# Substitutions in a minibinder against a DUF7832 domain-containing protein

The binder covers a patch of loops and short helical stretches on a DUF7832 domain-containing protein from a Gammaproteobacteria bacterium. A loop near the target's N-terminus offers an isoleucine and a phenylalanine, while the rest of the patch mixes proline and threonines with histidines and acidic side chains. All structures here are computed, and the effects on binding, however believable, are predictions rather than measurements.

Target sequence: MSEPYAHITFGESRNAERLGAFVAWLVTNNLLESVFERTVDNAVARLKMQDMTGPEFLTTVLHGELSPRHLCTEGREFVETYFVSGAFEADYAQCDYKGDNDWVLFDELSPRISAAYRKDEAPVKVETPLQGTRARRTAKIISFPFGRK

Starting binder, 93 residues: SRALAAAFFEVLEAHRERLGRYGSPTAARLFEEQLENARRIGEGLLSPEEIARSFDEMLAAIDAMPPSERRVRRALSAFLVDLKTVFYGALHQ

The two are predicted to dock like this:
Amino acid sequence: MSEPYAHITFGESRNAERLGAFVAWLVTNNLLESVFERTVDNAVARLKMQDMTGPEFLTTVLHGELSPRHLCTEGREFVETYFVSGAFEADYAQCDYKGDNDWVLFDELSPRISAAYRKDEAPVKVETPLQGTRARRTAKIISFPFGRK
Amino acid sequence: SRALAAAFFEVLEAHRERLGRYGSPTAARLFEEQLENARRIGEGLLSPEEIARSFDEMLAAIDAMPPSERRVRRALSAFLVDLKTVFYGALHQ
């Protein structure tokens, strides 16, 4: 019943390249759901060896969409924070590479995604031991971003 | 539909010259099969399942190509990705 986080859209050029690069990052960083990953383990191995591209994985393995069922808990949390918020699109827009080599694009984009992932894992802390409330995780939940266009 | 067929013809035109340069009988056959599919899509003669099956058959043919044809395999894979991109974009509409 869950909606996909993203899918290939009709009539847009290069839309598989953008989403495919993000998918390649998710797979390379081991964020797939474990049962699903086992089902497609040959494709996962080929992608990690760069024998398959992110767009090939997206169109062949994921059938053109990225959905919660593809991701482990940590992956879903990251996508819902980083991708759904529009931060991925902002990072993609900063890439200078304009060619059609998916791994060159991945090499430029991947460090930006990884930096965002590290920030998501290690929330900013401004408290001292005197203020050592456990609310820092709760505060992140409360300030959850609303849906984006 | 006509919009889907038009998008497929754009992909075919974008890849025609590159695929033709290899002189590969396999590349020529796979290109012509997808050209015929685009014509039939425009006439409303193919179901989504038939289109998806043609992609599976094309992928199998690409995967069966010998390692000596790696450049042709790569070009055909890019062609197939573009065809699938159009197809899945239309399905998710």

The binder meets this surface mainly through its fourth helix, using Val81, Lys84, Thr85 and Tyr88, while its first helix lies against target Phe10. Each variant is made from, and compared with, the incumbent, meaning the best design so far. All substitutions are in the binder.

## p.Leu4Gly + p.Arg74Thr + p.Thr85Met

Leu4 in the first helix grazes target Phe10. In the fourth helix, Arg74 has no lasting target contact, and Thr85 rests against target Ile8 and Ala16. Predicted affinity is much lower with these substitutions, and the starting design stays.

The variant cannot be placed reliably on the target. Methionine may be too long for the threonine's site, and glycine may loosen the first helix, but the effects cannot be separated.

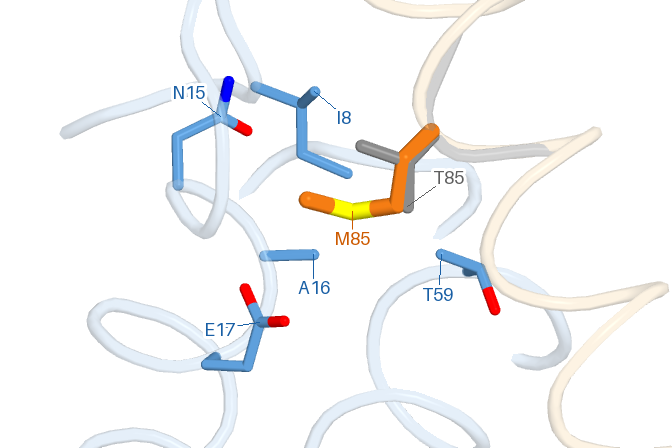
p.Thr85Met overlaid on the incumbent's pose, with the old side chain gray, the new one orange, and target Ile8, Asn15, Ala16, Glu17 and Thr59 blue. Each close-up shows one of several predicted models, with close polar atoms joined by dashes; only those that persist from model to model count as bonds in the text.

## p.Arg74Lys

Arg74, which has no regular partner on the target, is exchanged for another positive residue. The result is a far lower predicted affinity, so arginine is kept.

No dependable binding mode emerges, and the contacts do not explain why. Arginine might support the binder's own structure in a way that charge alone cannot.

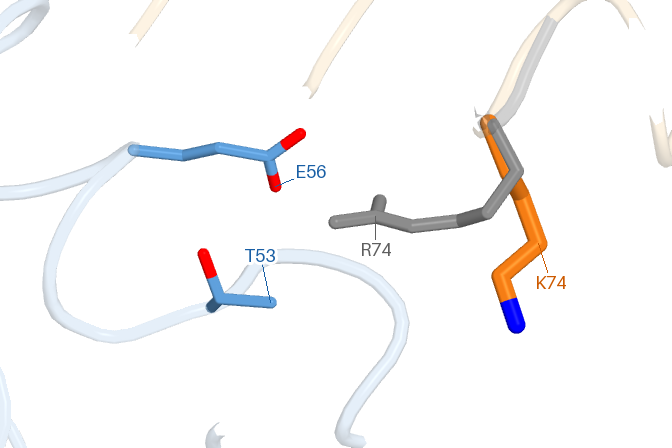
p.Arg74Lys overlaid on the incumbent's pose, near target Thr53 and Glu56.

## p.Lys84Arg

Lys84 in the fourth helix lies against target Thr59 and hydrogen-bonds to target Thr60. With arginine, predicted affinity is higher, and this variant becomes the incumbent.

Arg84 keeps the hydrogen bond and packs against both threonines. The binder shifts, parting its Ala3 from target Phe10 and its His92 from target Glu65. The broad, flat guanidinium group probably covers the threonines better than lysine's amine does.

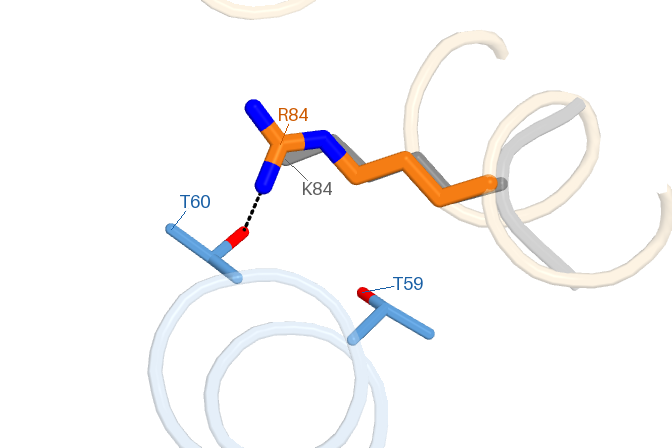
p.Lys84Arg beside target Thr59 and Thr60.

## p.Ser77His + p.Gly89Phe

Both small residues sit in the fourth helix, where Ser77 brushes target Glu56 and Gly89 skims target Ile8, Thr9 and Phe10. Predicted affinity comes out much lower, and neither substitution is retained.

Neither new ring finds a stable contact. The added bulk may keep the helix from seating, though either position could be responsible.

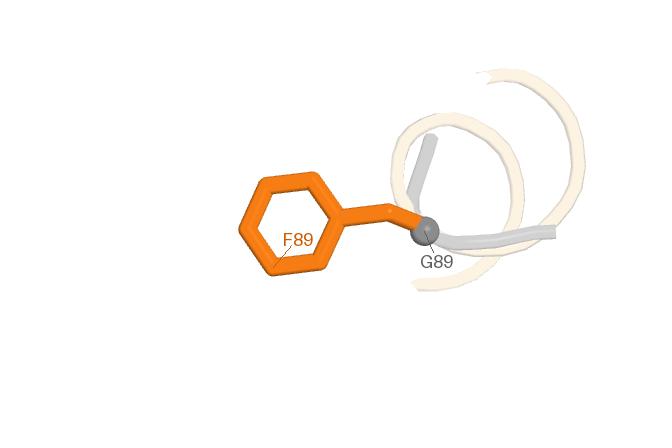
p.Gly89Phe, with the incumbent overlaid on the variant's pose and no target residue near enough to draw.

## p.Leu59Val

Leu59 in the third helix makes only glancing contact with target Thr60. Valine gives a far lower predicted affinity, leaving the incumbent unchanged.

The variant has no well-defined position on the target. Losing so faint a contact hardly explains this, so altered packing within the binder may be involved.

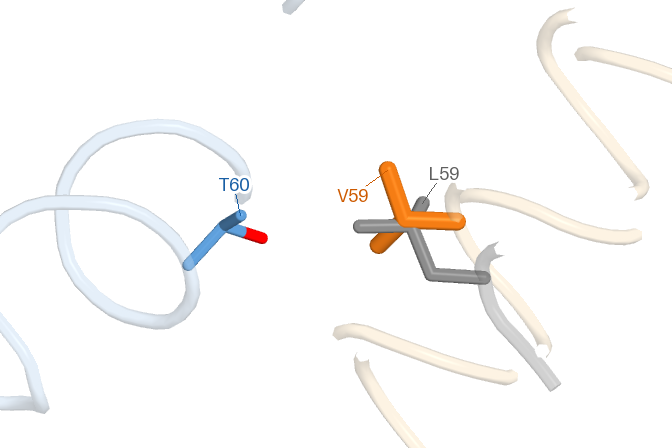
p.Leu59Val near target Thr60.

## p.Gly23Arg + p.Phe55Leu

Gly23 lies in a binder loop and Phe55 in the third helix, and neither consistently touches the target. Predicted affinity is higher for the pair, and both are carried forward.

The new residues also stay clear of the target, although the binder's placement shifts. The benefit is presumably indirect, through loop shape or helix packing, and cannot be assigned to either substitution.

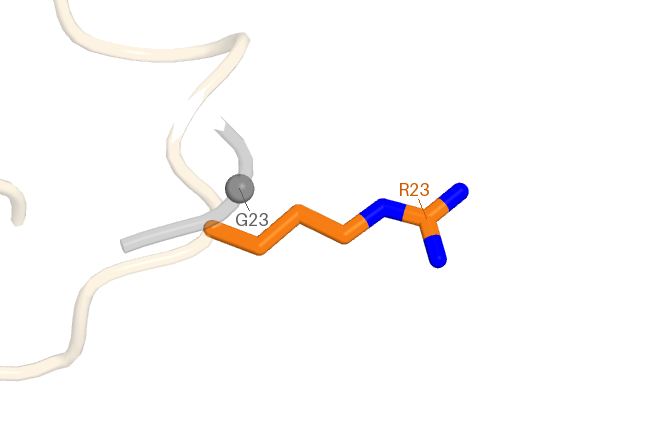
p.Gly23Arg, with no target residue within drawing range.

## p.Leu59Val + p.Val81Ala + p.Gly89Tyr

Leu59 just reaches target Thr60, Val81 sits against target Pro55 and Glu56, and Gly89 lightly meets the target loop from Ile8 to Phe10. This combination has much lower predicted affinity and is set aside.

No reliable complex is modelled. Valine at position 59 is already damaging alone in an earlier incumbent and might suffice here. Alanine also offers less nonpolar surface to the proline, and tyrosine may crowd the loop.

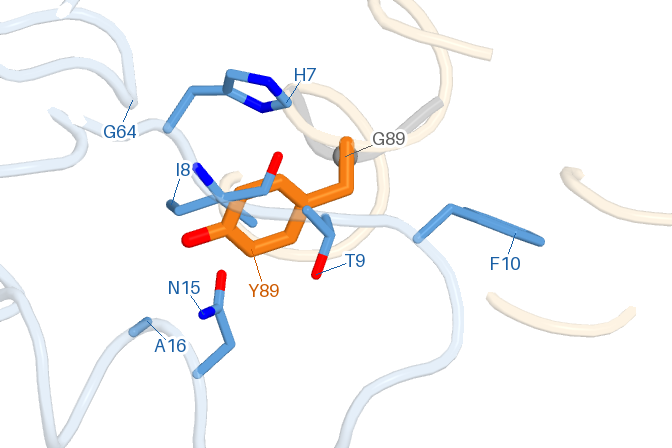
p.Gly89Tyr overlaid on the incumbent's pose, among target residues including His7, Ile8, Thr9 and Phe10.

## p.Ala3Arg + p.Leu59Thr + p.Val86Leu

In the incumbent, Ala3 again rests on target Phe10, which Val86 in the fourth helix only brushes. Leu59 grazes target Thr60. Together the substitutions yield higher predicted affinity and a new incumbent.

Arg3 and Leu86 both pack against target Phe10, Thr59 has no persistent target contact, and binder Arg84 firms up its packing on target Thr60. Leucine's longer reach toward the aromatic ring is a plausible cause, though it is not isolated. Threonine is accepted at position 59 in this company, so the valine result is unlikely to reflect shortening or branching alone.

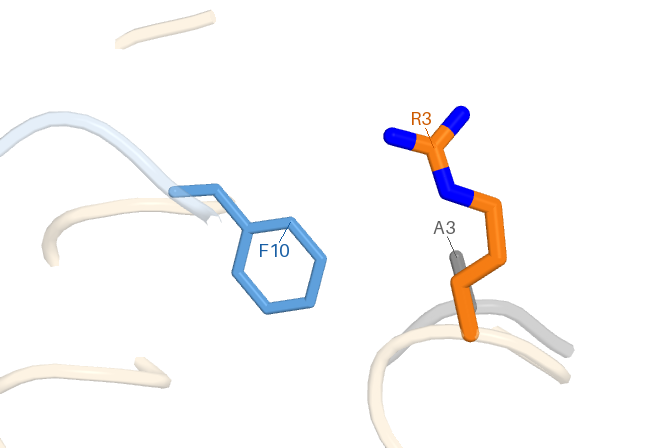
p.Ala3Arg beside target Phe10.

## p.Ala78Ser

Ala78 belongs to the fourth helix but does not engage the target. Predicted affinity is essentially unchanged, and alanine stays.

Serine makes no lasting contact either, so its hydroxyl apparently has no target partner within reach.

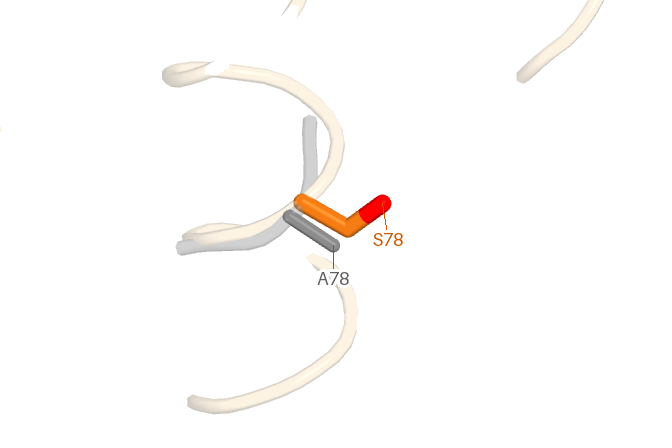
p.Ala78Ser, with no target residue close enough to show.

## p.Arg18Glu

This substitution reverses the charge of Arg18, a first-helix residue outside the interface. The variant about matches the incumbent in predicted affinity and is not adopted.

Glu18 is also out of contact, which suggests that charge here matters little to the target.

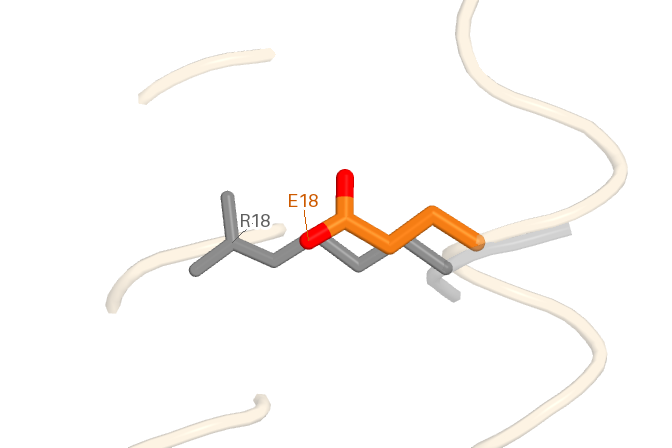
p.Arg18Glu, with no target residue near enough to appear.

## p.Gly89Ala

Gly89 makes faint contact with target Ile8, Thr9 and Phe10, and alanine adds a methyl group. Predicted affinity is lower, so glycine remains.

Ala89 packs against that stretch of loop, but binder Ala7 loses target Phe10 and binder His92 loses target Glu65. The methyl probably acts as a wedge, gaining local contact at the expense of the wider fit. Limited room would also fit the results for the variants with phenylalanine or tyrosine here.

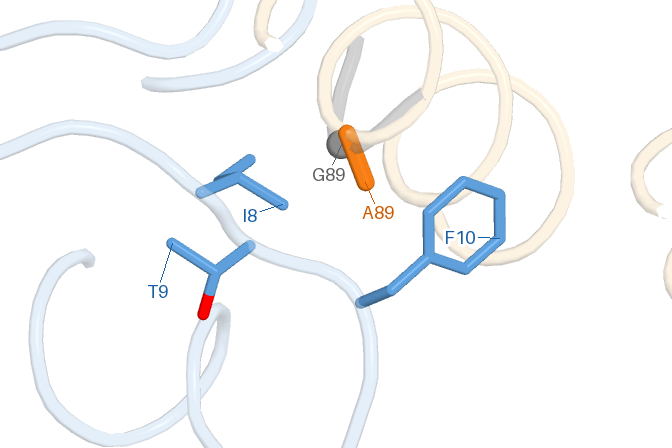
p.Gly89Ala beside target Ile8, Thr9 and Phe10.

## p.Leu86Phe

Leu86 lies against the ring of target Phe10. Phenylalanine brings higher predicted affinity, and the variant takes over as incumbent.

Phe86 keeps that contact while the binder repositions. Binder Val11 now meets target Phe10 in place of binder Arg3 and Ala7, and binder Thr85 leaves target Ala16. Binder Asp82 gains a salt bridge with target Arg14, though it also approaches the like charge of target Glu17. Ring-against-ring packing and the new ion pair likely outweigh these costs.

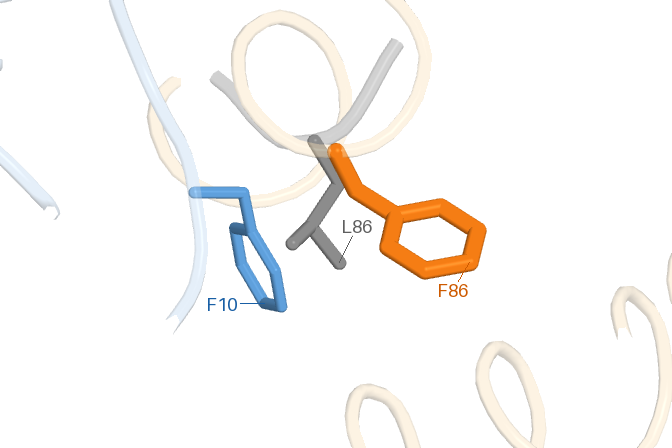
p.Leu86Phe beside target Phe10.

## p.Arg84Lys

Arg84 covers target Thr59 and Thr60 and hydrogen-bonds to the latter. On returning to lysine, predicted affinity is lower, and arginine is retained.

Lys84 preserves the hydrogen bond but not the packing on target Thr60. The binder moves, so that its Arg3 and Ala7 replace its Val11 against target Phe10, and its Asp82 trades the salt bridge with target Arg14 for contact with target Ser13. Arginine is thus preferred in both directions of the exchange, probably for its shape, since the charge is the same.

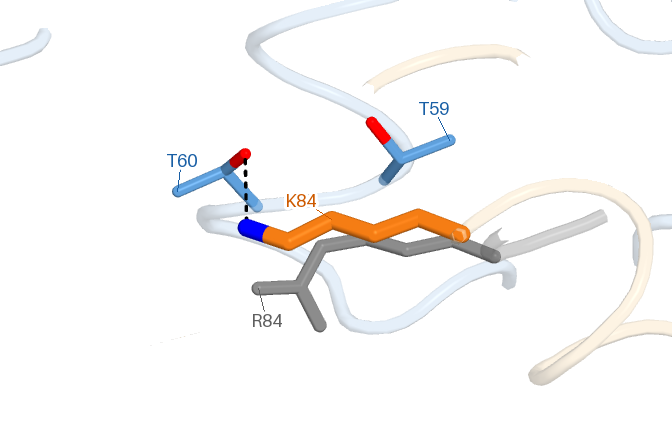
p.Arg84Lys beside target Thr59 and Thr60.

## p.Tyr88Glu

Tyr88, late in the fourth helix, nestles among target His7, Ile8, Gly64 and Glu65 and hydrogen-bonds to that glutamate. Predicted affinity is far lower after the substitution, and the incumbent stands.

Glu88 holds no stable contact, and the binder adopts a different placement. The likely reasons are the loss of a ring that bridges two target loops and the arrival of a negative charge near target Glu65.

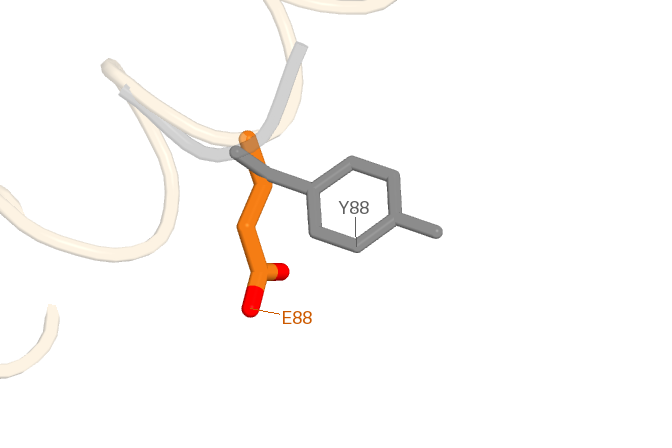
p.Tyr88Glu, with the incumbent overlaid on the variant's pose and no target residue close enough to draw.

## p.Arg23Gly + p.Arg73Lys + p.Phe86Leu

Arg23 is off the interface, and Phe86 rests on target Phe10. Arg73 in the fourth helix forms a salt bridge with target Asp51 while lying near the positive charge of target Arg46. The variant shows lower predicted affinity and is dropped.

Gly23 and Lys73 make no sustained contact, and the salt bridges from binder Asp63 to target Arg46 and from binder Asp82 to target Arg14 disappear. Leu86 still meets target Phe10, joined by binder Arg3 and Ala7 instead of Val11. This largely reverses the rearrangement seen with p.Leu86Phe, so position 86 probably contributes.

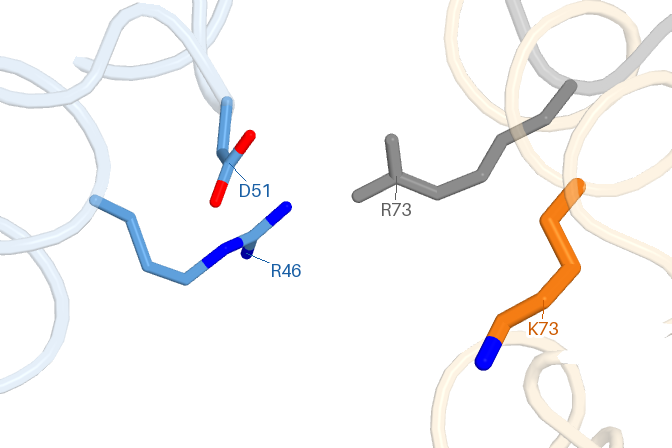
p.Arg73Lys near target Arg46 and Asp51.

## p.Arg73His + p.Asp82Glu

Binder Arg73 pairs with target Asp51 and binder Asp82 with target Arg14, each also close to a like charge. Substituting both leaves predicted affinity much lower, and the incumbent is kept.

The modelled placement is too uncertain to give contacts. Histidine is shorter and mostly neutral, while the longer glutamate could carry its charge toward target Glu17. Either might upset the ion pairs.

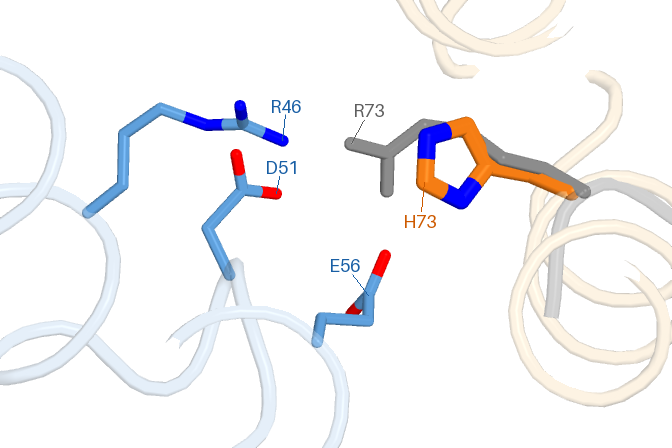
p.Arg73His overlaid on the incumbent's pose, near target Arg46, Asp51 and Glu56.

## p.Ala3Arg + p.Gly23Arg + p.Phe55Leu + p.Leu59Thr + p.Lys84Arg + p.Val86Phe

The best design overall is the incumbent established by p.Leu86Phe. It differs from the start by these substitutions and has much higher predicted affinity, with a confidently modelled interface.

Final binder: SRRLAAAFFEVLEAHRERLGRYRSPTAARLFEEQLENARRIGEGLLSPEEIARSLDEMTAAIDAMPPSERRVRRALSAFLVDLRTFFYGALHQ

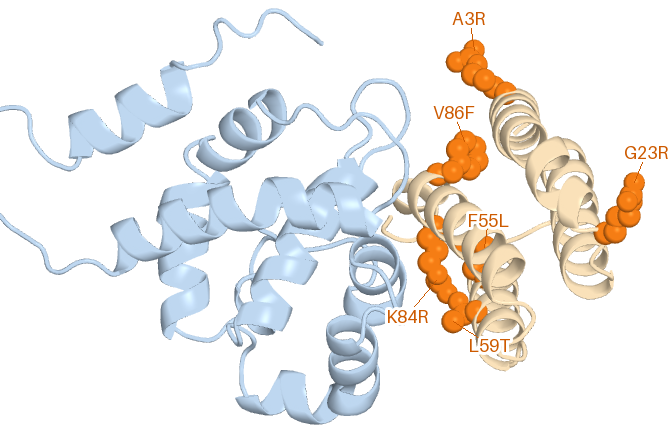
The whole final complex, with the target pale blue, the binder pale orange and the side chains that differ from the start as orange spheres.

## What this target wants from a binder

The predictions favor a closely seated fourth helix with an aromatic ring at position 86 against target Phe10, arginine at 84 across target Thr59 and Thr60, and tyrosine at 88 between the target loops bearing His7 and Glu65. Glycine at 89 appears to leave the room this fit needs. Each of these preferences is supported by a single substitution.

Other features are tested only in combination or simply seen in the model. Compact side chains at binder positions 81 and 85 meet target Pro55 and Ile8, respectively. Binder Asp63, Arg73 and Asp82 pair with target Arg46, Asp51 and Arg14, in that order.

The predictions disfavor added bulk at binder position 89, glutamate at 88 and lysine at 84. They also argue against lysine at 74 and valine at 59, seemingly conservative choices that sharply lower predicted affinity at positions with little or no target contact.